Designing a minibinder against a GFA family protein

A tryptophan, the bulkiest of the amino acids, sits on a strand of the target, with a valine, a tyrosine and loop arginines sharing the site. The target is a GFA family protein from Alphaproteobacteria, possibly a single domain of it, and the binder is a helical minibinder of 67 residues. Every structure and every outcome described here is a computed prediction, with nothing measured.

The target sequence is: MSDKSEKNLRAKGGCLCGGIRFEIYQSLRPVDVCHCKQCRQTAGYLNGFTVCLPENLVFTRDETLTWYESSEEAKRGFCNKCGSSIFWTYKSGGNMGISPASLDEPTGLKTAMHVFTEFAGDYYEITDDLPRRSGARLPEDAVEPG

The starting binder is: MLTPEDRADLEDIKEIIRRDPRMYFGPYAPPPGSPELEAAIREYVEAYTAWLEATYRERQRARRRRQ

The two are predicted to dock like this:
């Protein structure tokens, strides 16, 4: 029983320089690829997120962790020394979005879908058959997430 | 083949999605508790389950190498 024998370590990760290190216990949701403009700007091409419950992530170093409040609802965590963009979450709290690139390999993760594909950059094409989800019912009503 | 670990993982993934469906589905996420949300979770989990079964042997070899 996981509670009796404590939580199961699932992954370790951190930023490029080591100023941020963390451990994740129990499960990670498969990776979604986000095509919104903020994700493309902060990650440099497009971005991906796996997700854990907030109680399952434990920082072992956070000395360079900085949060940018990217919208009224959301904040993005990054390393203020090396620039690694790692986290996305609601300012009010909730699940933690984590860059799969920040995890020590092998990650055991699979990319499962694309989100906000109507905002994709013009410098790439989506070539896989994974499911795609839009951020709006009509293109003219699309609102990018924060 | 699904191991007990795989089954526990699937239940945890369902819980992650249920707790914050907007992180998975964006601003048009089905409401919590709705039949639409449960159908979407089932579809996601079915695809992931198929992947776990298809990659069973490779994943088991990777686990042995880490030990």

Mutations are always in the binder. Each mutant is made from the best design so far, called the reference, and compared with it. The reference begins as the starting binder and changes only when a mutant ranks better.

What happens with I16D in the first helix and Y28F in a loop? The mutant ranks far worse. The binder's I16 lies among the target's S27, L28, R29, V51 and L53, while its Y28 touches the target's G135 and A136. The mutant cannot be placed reliably. Burying a charge among hydrophobic side chains probably costs more than losing a tyrosine hydroxyl, although the pair does not separate the two.

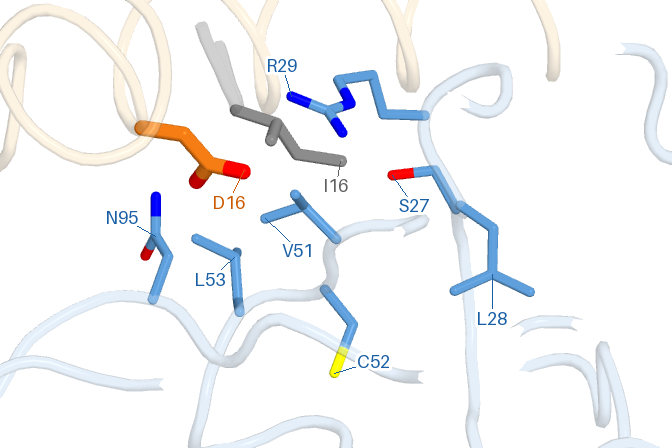
I16D is shown near the target's L28, V51 and L53, with the old side chain gray, the new one orange and target residues blue. These views use one predicted model apiece and draw its polar contacts as dashes; a bond that most other predictions lack is treated as absent in the text.

How do E15W and I16K, neighbors in the first helix, fare? They come out far behind in the prediction. The binder's E15 only grazes the target's L53, so it has little contact to lose, whereas lysine brings a charge to the largely nonpolar surroundings of position 16. That mismatch may be why no dependable binding position emerges.

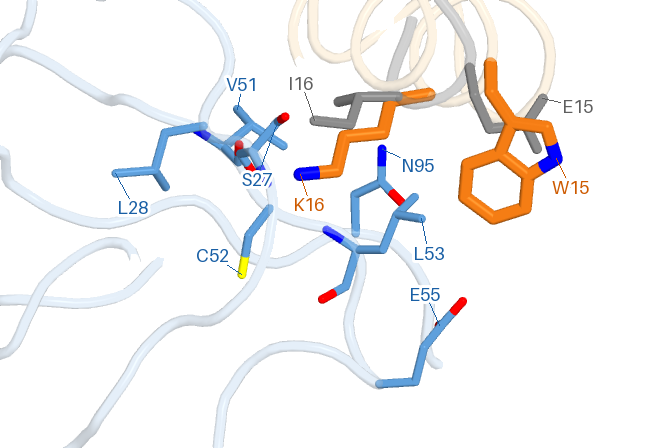
E15W and I16K are overlaid on the reference pose, by the target's V51, L53 and E55.

What about R19A in the first helix with L52Y in the third? The modelled interface deteriorates. The binder's R19 rests on the target's L53 and forms a salt bridge, a pairing of opposite charges, with its E55. Alanine loses the bridge and only brushes the target's L53 and N95, while the new tyrosine scarcely reaches the target's P30. The binder's Y24 also leaves the target's M113, so several losses could contribute.

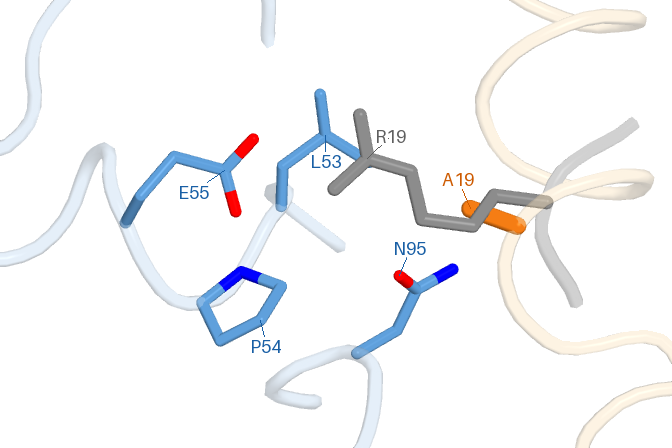
R19A appears beside the target's L53, E55 and N95.

Where do D12S in the first helix and F25E in the second leave the design? It is less likely to bind, by the model. Serine keeps the hydrogen bond from position 12 to the target's S27 but loses the close fit against it, and the binder's D9 loses its own bond to that residue. Glutamate replaces a phenylalanine contact with the target's R133 by salt bridges to R133 and R137. With further contacts gained by the binder's Y24 and A47, the interface does not clearly explain the decline.

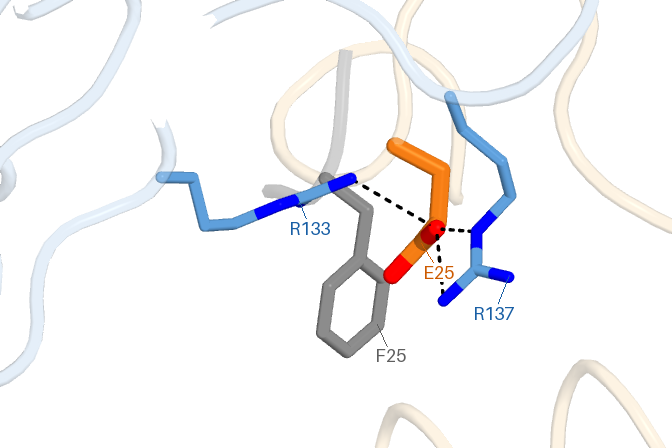
F25E is drawn with the target's R133 and R137.

What follows from D12L and R19M, both in the first helix? The pair is predicted to be very damaging, and the binder has no convincing placement. Neither hydrophobic side chain can supply the original polar interaction, a hydrogen bond to the target's S27 from position 12 and a salt bridge to its E55 from position 19. Those links may help set the position of the helix.

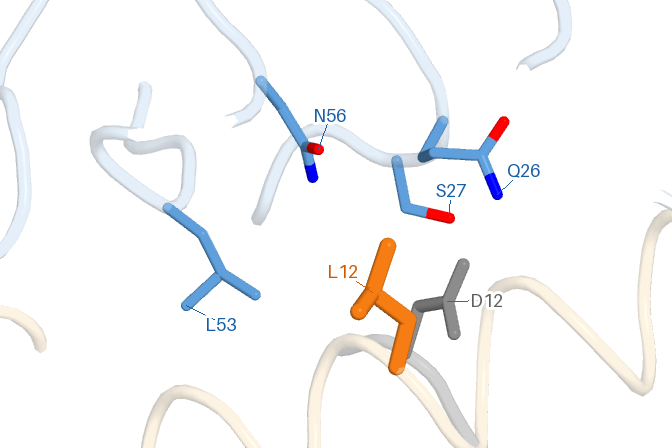
D12L is superimposed on the reference pose near the target's Q26, S27 and L53.

How does the second helix respond to R22M and F25Y? This mutant ranks worse. Methionine lies against the target's Y90, as arginine does. Tyrosine, however, gives up the phenylalanine's contact with the target's R133 and only skims its A136 and R137, while the binder's Y24 loses the target's M113. A looser fit along this helix is a plausible cause.

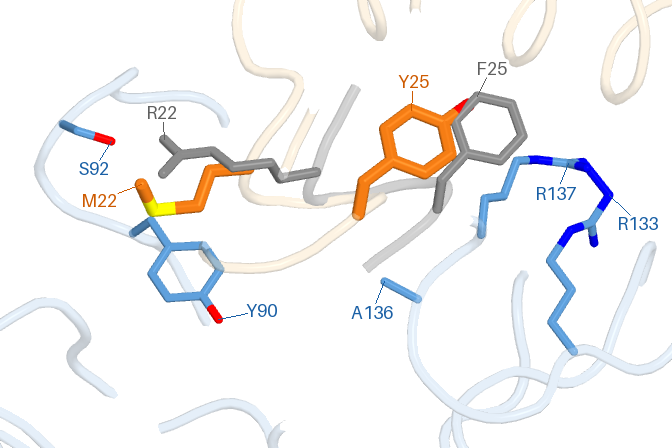
R22M and F25Y are shown with the target's Y90, R133, A136 and R137.

What if the first helix takes D12L and R19L? The modelled interface deteriorates sharply, leaving no trustworthy arrangement to inspect. Leucine at position 19 is no more able than methionine to pair with the target's E55. Since both of these mutants carry D12L, that shared mutation could also account for much of the harm.

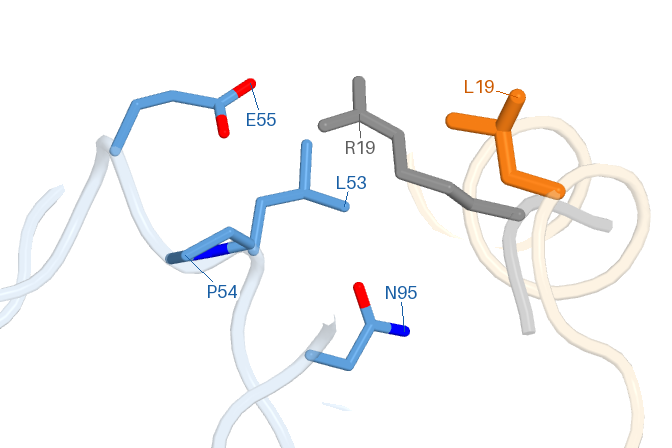
R19L is laid over the reference pose beside the target's L53 and E55.

What is the effect of I16V in the first helix with Y44L in the third? The mutant is far less likely to bind, by the model. Valine trims a carbon from the side chain facing the target's V51 and L53. Leucine removes a ring that meets the target's R29, P30 and M113, along with a hydrogen bond to the backbone of that proline. Shrinking both at once may remove too much support, but the placement is too uncertain to tell.

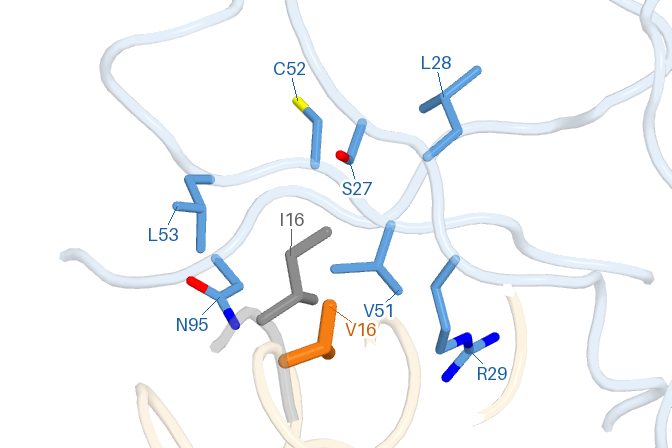
I16V is seen among the target's S27, R29, V51 and L53.

And the loop mutations P27V and Y28I? They are predicted to be tolerated, ranking about level with the reference, and are not kept. Position 27 loses its contact with the target's F116, and position 28 moves from the target's G135 and A136 to its R137. These particular loop contacts seem dispensable.

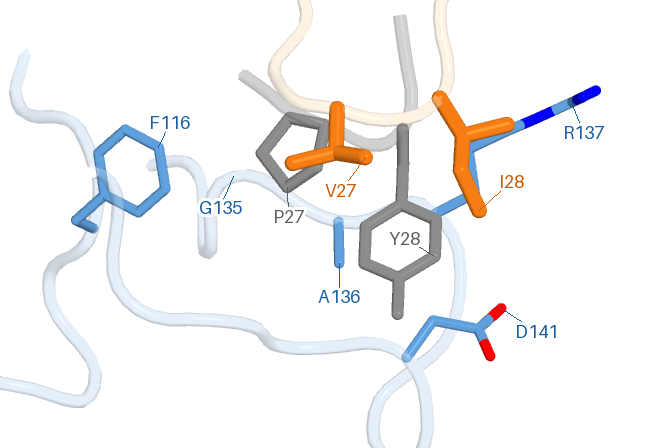
P27V and Y28I appear with the target's F116, G135, A136 and R137.

How does D12Y in the first helix do alongside D20M in the following loop? It comes out behind in the prediction. In the reference, D12 hydrogen-bonds to the target's S27, and D20 sits against the target's Y90 and N95. Larger side chains may fit these places poorly, although the mutant's position is too doubtful to show it.

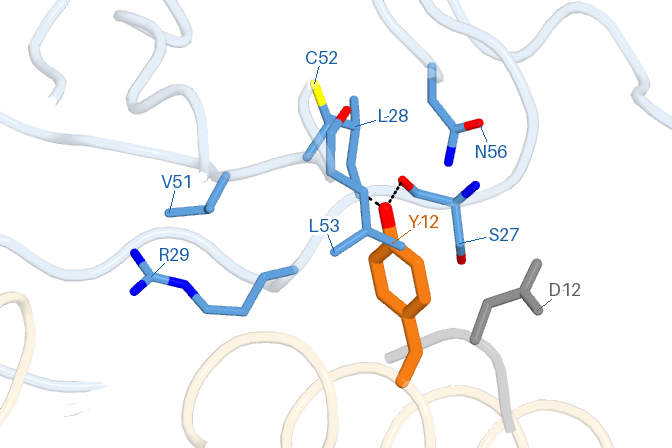
D12Y is drawn near the target's S27, L28 and L53.

What do Y24E in the second helix and E43Q in the third bring? The modelled interface improves, and this mutant becomes the reference. Tyrosine at position 24 touches the target's M113, whereas glutamate forms salt bridges with the target's R29 and R133 and a backbone hydrogen bond to the latter. Attraction to the arginines appears to outweigh the like charge of the target's nearby D32. The binder's P30 also gains contact with the target's L138. Position 43 makes no lasting contact in either form, so Y24E is the likelier contributor, though it is not tested alone.

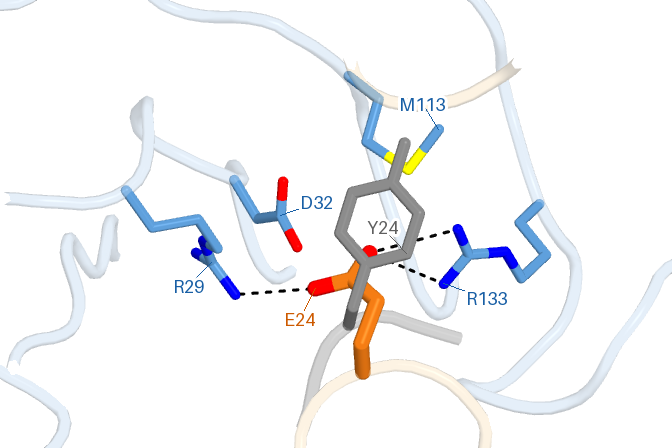
Y24E is shown with the target's R29, D32, M113 and R133.

On this reference, what comes of D20N in the loop and M23E in the second helix? The mutant ranks far worse and has no reliable placement. The binder's M23 nestles against the target's V51, W88 and N95, where a carboxylate would probably pay heavily for leaving water. The binder's D20 hydrogen-bonds to the backbone of the target's N95, so the milder change to asparagine may matter too.

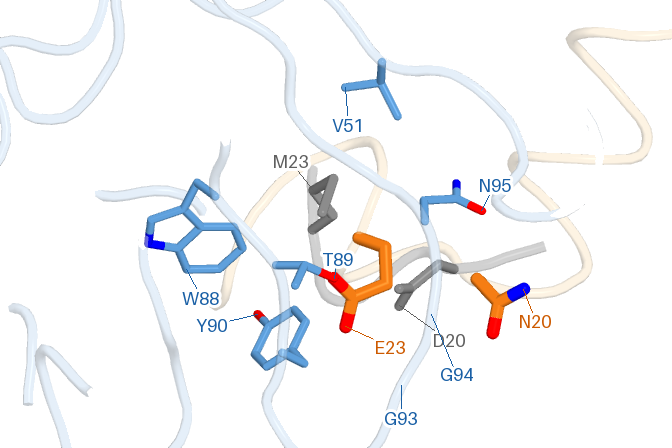
D20N and M23E are overlaid on the reference pose by the target's V51, W88 and N95.

What does P27Q in the loop do together with Y44L in the third helix? The prediction is essentially unchanged, and the reference stays. Position 27 has no persistent contact before or after. Leucine keeps the tyrosine's contact with the target's M113 but loses its hydrogen bonds to the target's R29 and D32, and the binder's P30 leaves the target's L138. Those interactions appear optional here, perhaps because the binder's E24 now engages the same arginine.

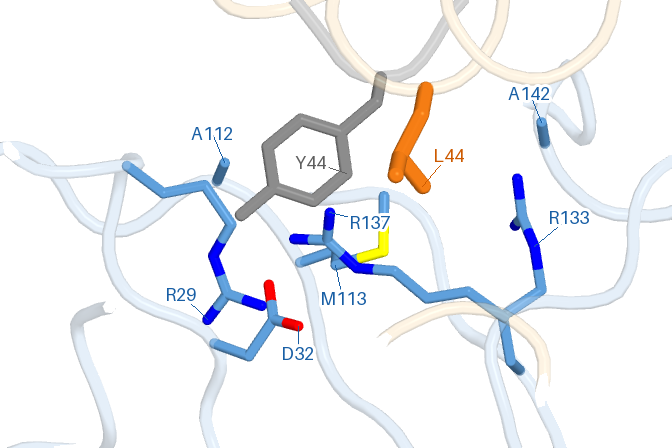
Y44L appears beside the target's R29, D32 and M113.

How about D20A in the loop with Y48E in the third helix? Together they are predicted to be strongly damaging. Alanine still touches the target's N95 but loses the hydrogen bond to its backbone, and glutamate keeps the tyrosine's contact with the target's P30 but not with its K110. Elsewhere, the binder's I16 shifts from the target's S27 and L28 to its R29, and a backbone hydrogen bond to the target's Y90 passes from the binder's R22 to its M23. Either mutation may unsettle the fit.

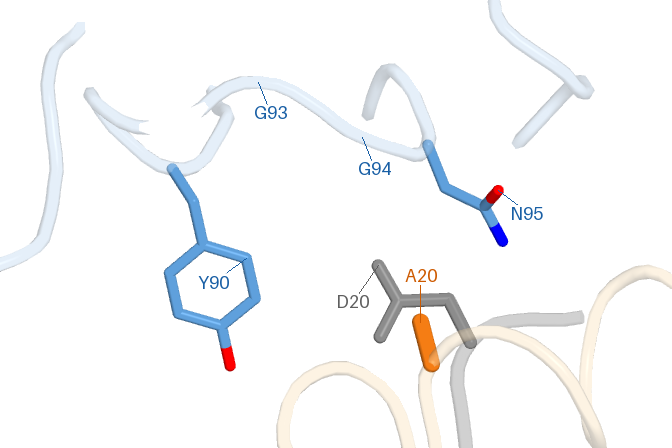
D20A is drawn with the target's Y90, G93, G94 and N95.

What results from R22E and M23L, side by side in the second helix? The mutant comes out far behind in the prediction. Leucine retains the methionine's contacts with the target's V51, W88 and N95. Glutamate still touches the target's Y90, but the hydrogen bonds from position 22 to the target's Y90, S92 and G93 vanish, as does the bond from the binder's Y44 to the target's R29. This points toward R22E, without clearing leucine.

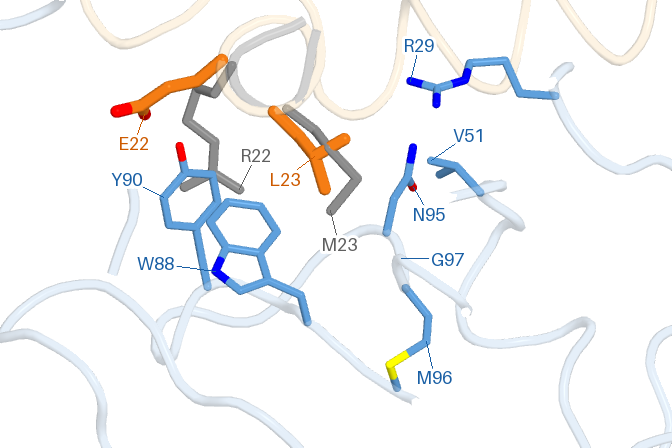
R22E and M23L are shown near the target's V51, W88, Y90 and N95.

How does I16L in the first helix combine with E24Y in the second? The design is much less likely to bind, by the model, and its position on the target is unresolved. Restoring tyrosine removes the charge that pairs with the target's R29 and R133. Yet the starting binder docks with that tyrosine, which suggests that leucine's different branching at position 16 also plays a part.

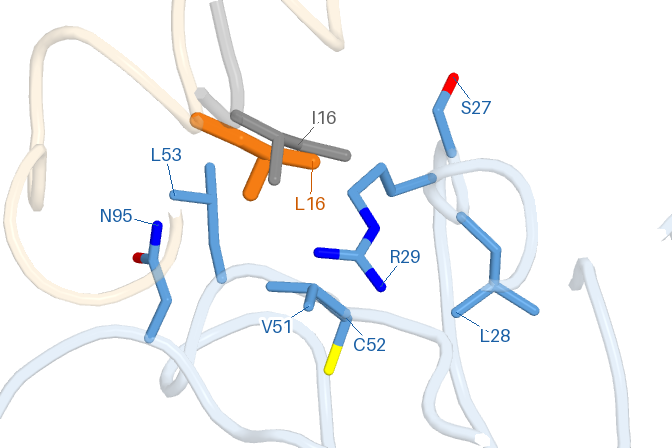
I16L is seen among the target's L28, R29, V51 and L53.

What happens when I16V and R19A meet in the first helix? The pair is predicted to be advantageous, and the mutant becomes the reference. Valine keeps the contact with the target's V51 and the backbone hydrogen bond to its N95, while trading the target's S27, L28 and L53 for R29. Alanine rests on the target's L53 without the salt bridge to E55. The binder's D9 gives up its bond to the target's S27 and joins the binder's D6 in forming salt bridges with the target's K110. The smaller side chains may let the helix settle differently. Both mutations appear in earlier mutants that rank worse, so their value seems to depend on the surrounding sequence.

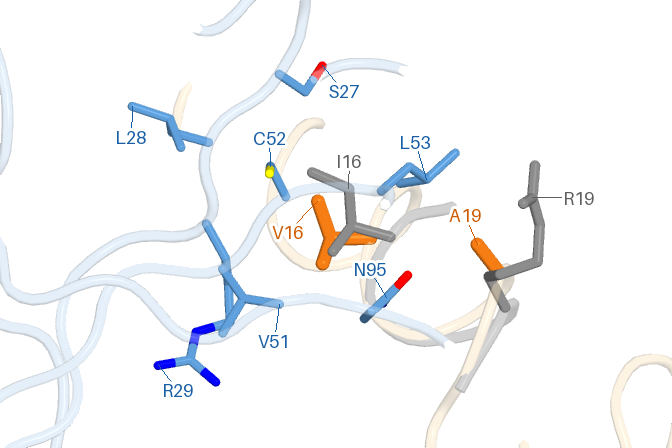
I16V and R19A appear with the target's R29, V51, L53 and N95.

This mutant is the best design overall. It carries I16V, R19A, Y24E and E43Q, ranks far better than the starting binder, and has a confidently predicted interface.

Its sequence is: MLTPEDRADLEDIKEVIRADPRMEFGPYAPPPGSPELEAAIRQYVEAYTAWLEATYRERQRARRRRQ

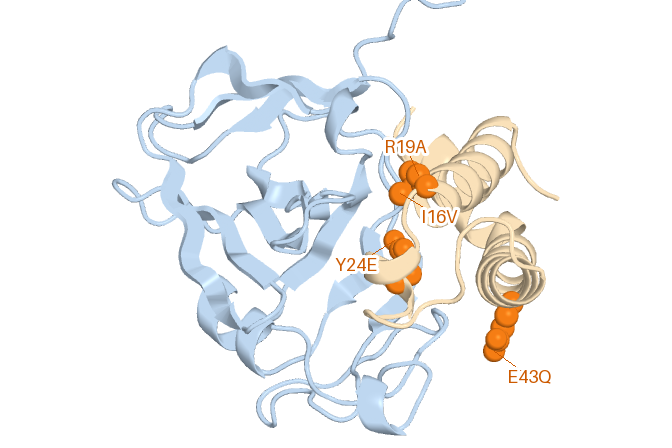
The whole final complex is shown with the target pale blue, the binder pale orange and the side chains that differ from the start as orange spheres.

For this target, the predictions favor a hydrophobic center bordered by polar links. In the center, the binder's M23 lies against the target's V51, W88 and M96, and position 16 carries isoleucine or valine. Valine does best when accompanied by alanine at 19 and glutamate at 24. At the border, the favored design sets acids opposite the target's basic residues, with binder E24 facing target R29 and binder D6 and D9 facing target K110. It keeps hydrogen bonds from the binder's D12, D20 and R22 to the target's S27, N95 and S92, respectively. It also keeps the binder's aromatic F25, Y48 and W51 against the target's R133, A112 and P131, although W51 is never varied.

The model allows more freedom at binder positions 27 and 28, and accepts leucine at 44 in a design with E24. With the caution that every mutation is tested in a pair, the predictions argue against charges at 16, 23 or 48, an acid at 22, bulky replacements at 12, and giving up the aspartate at 20.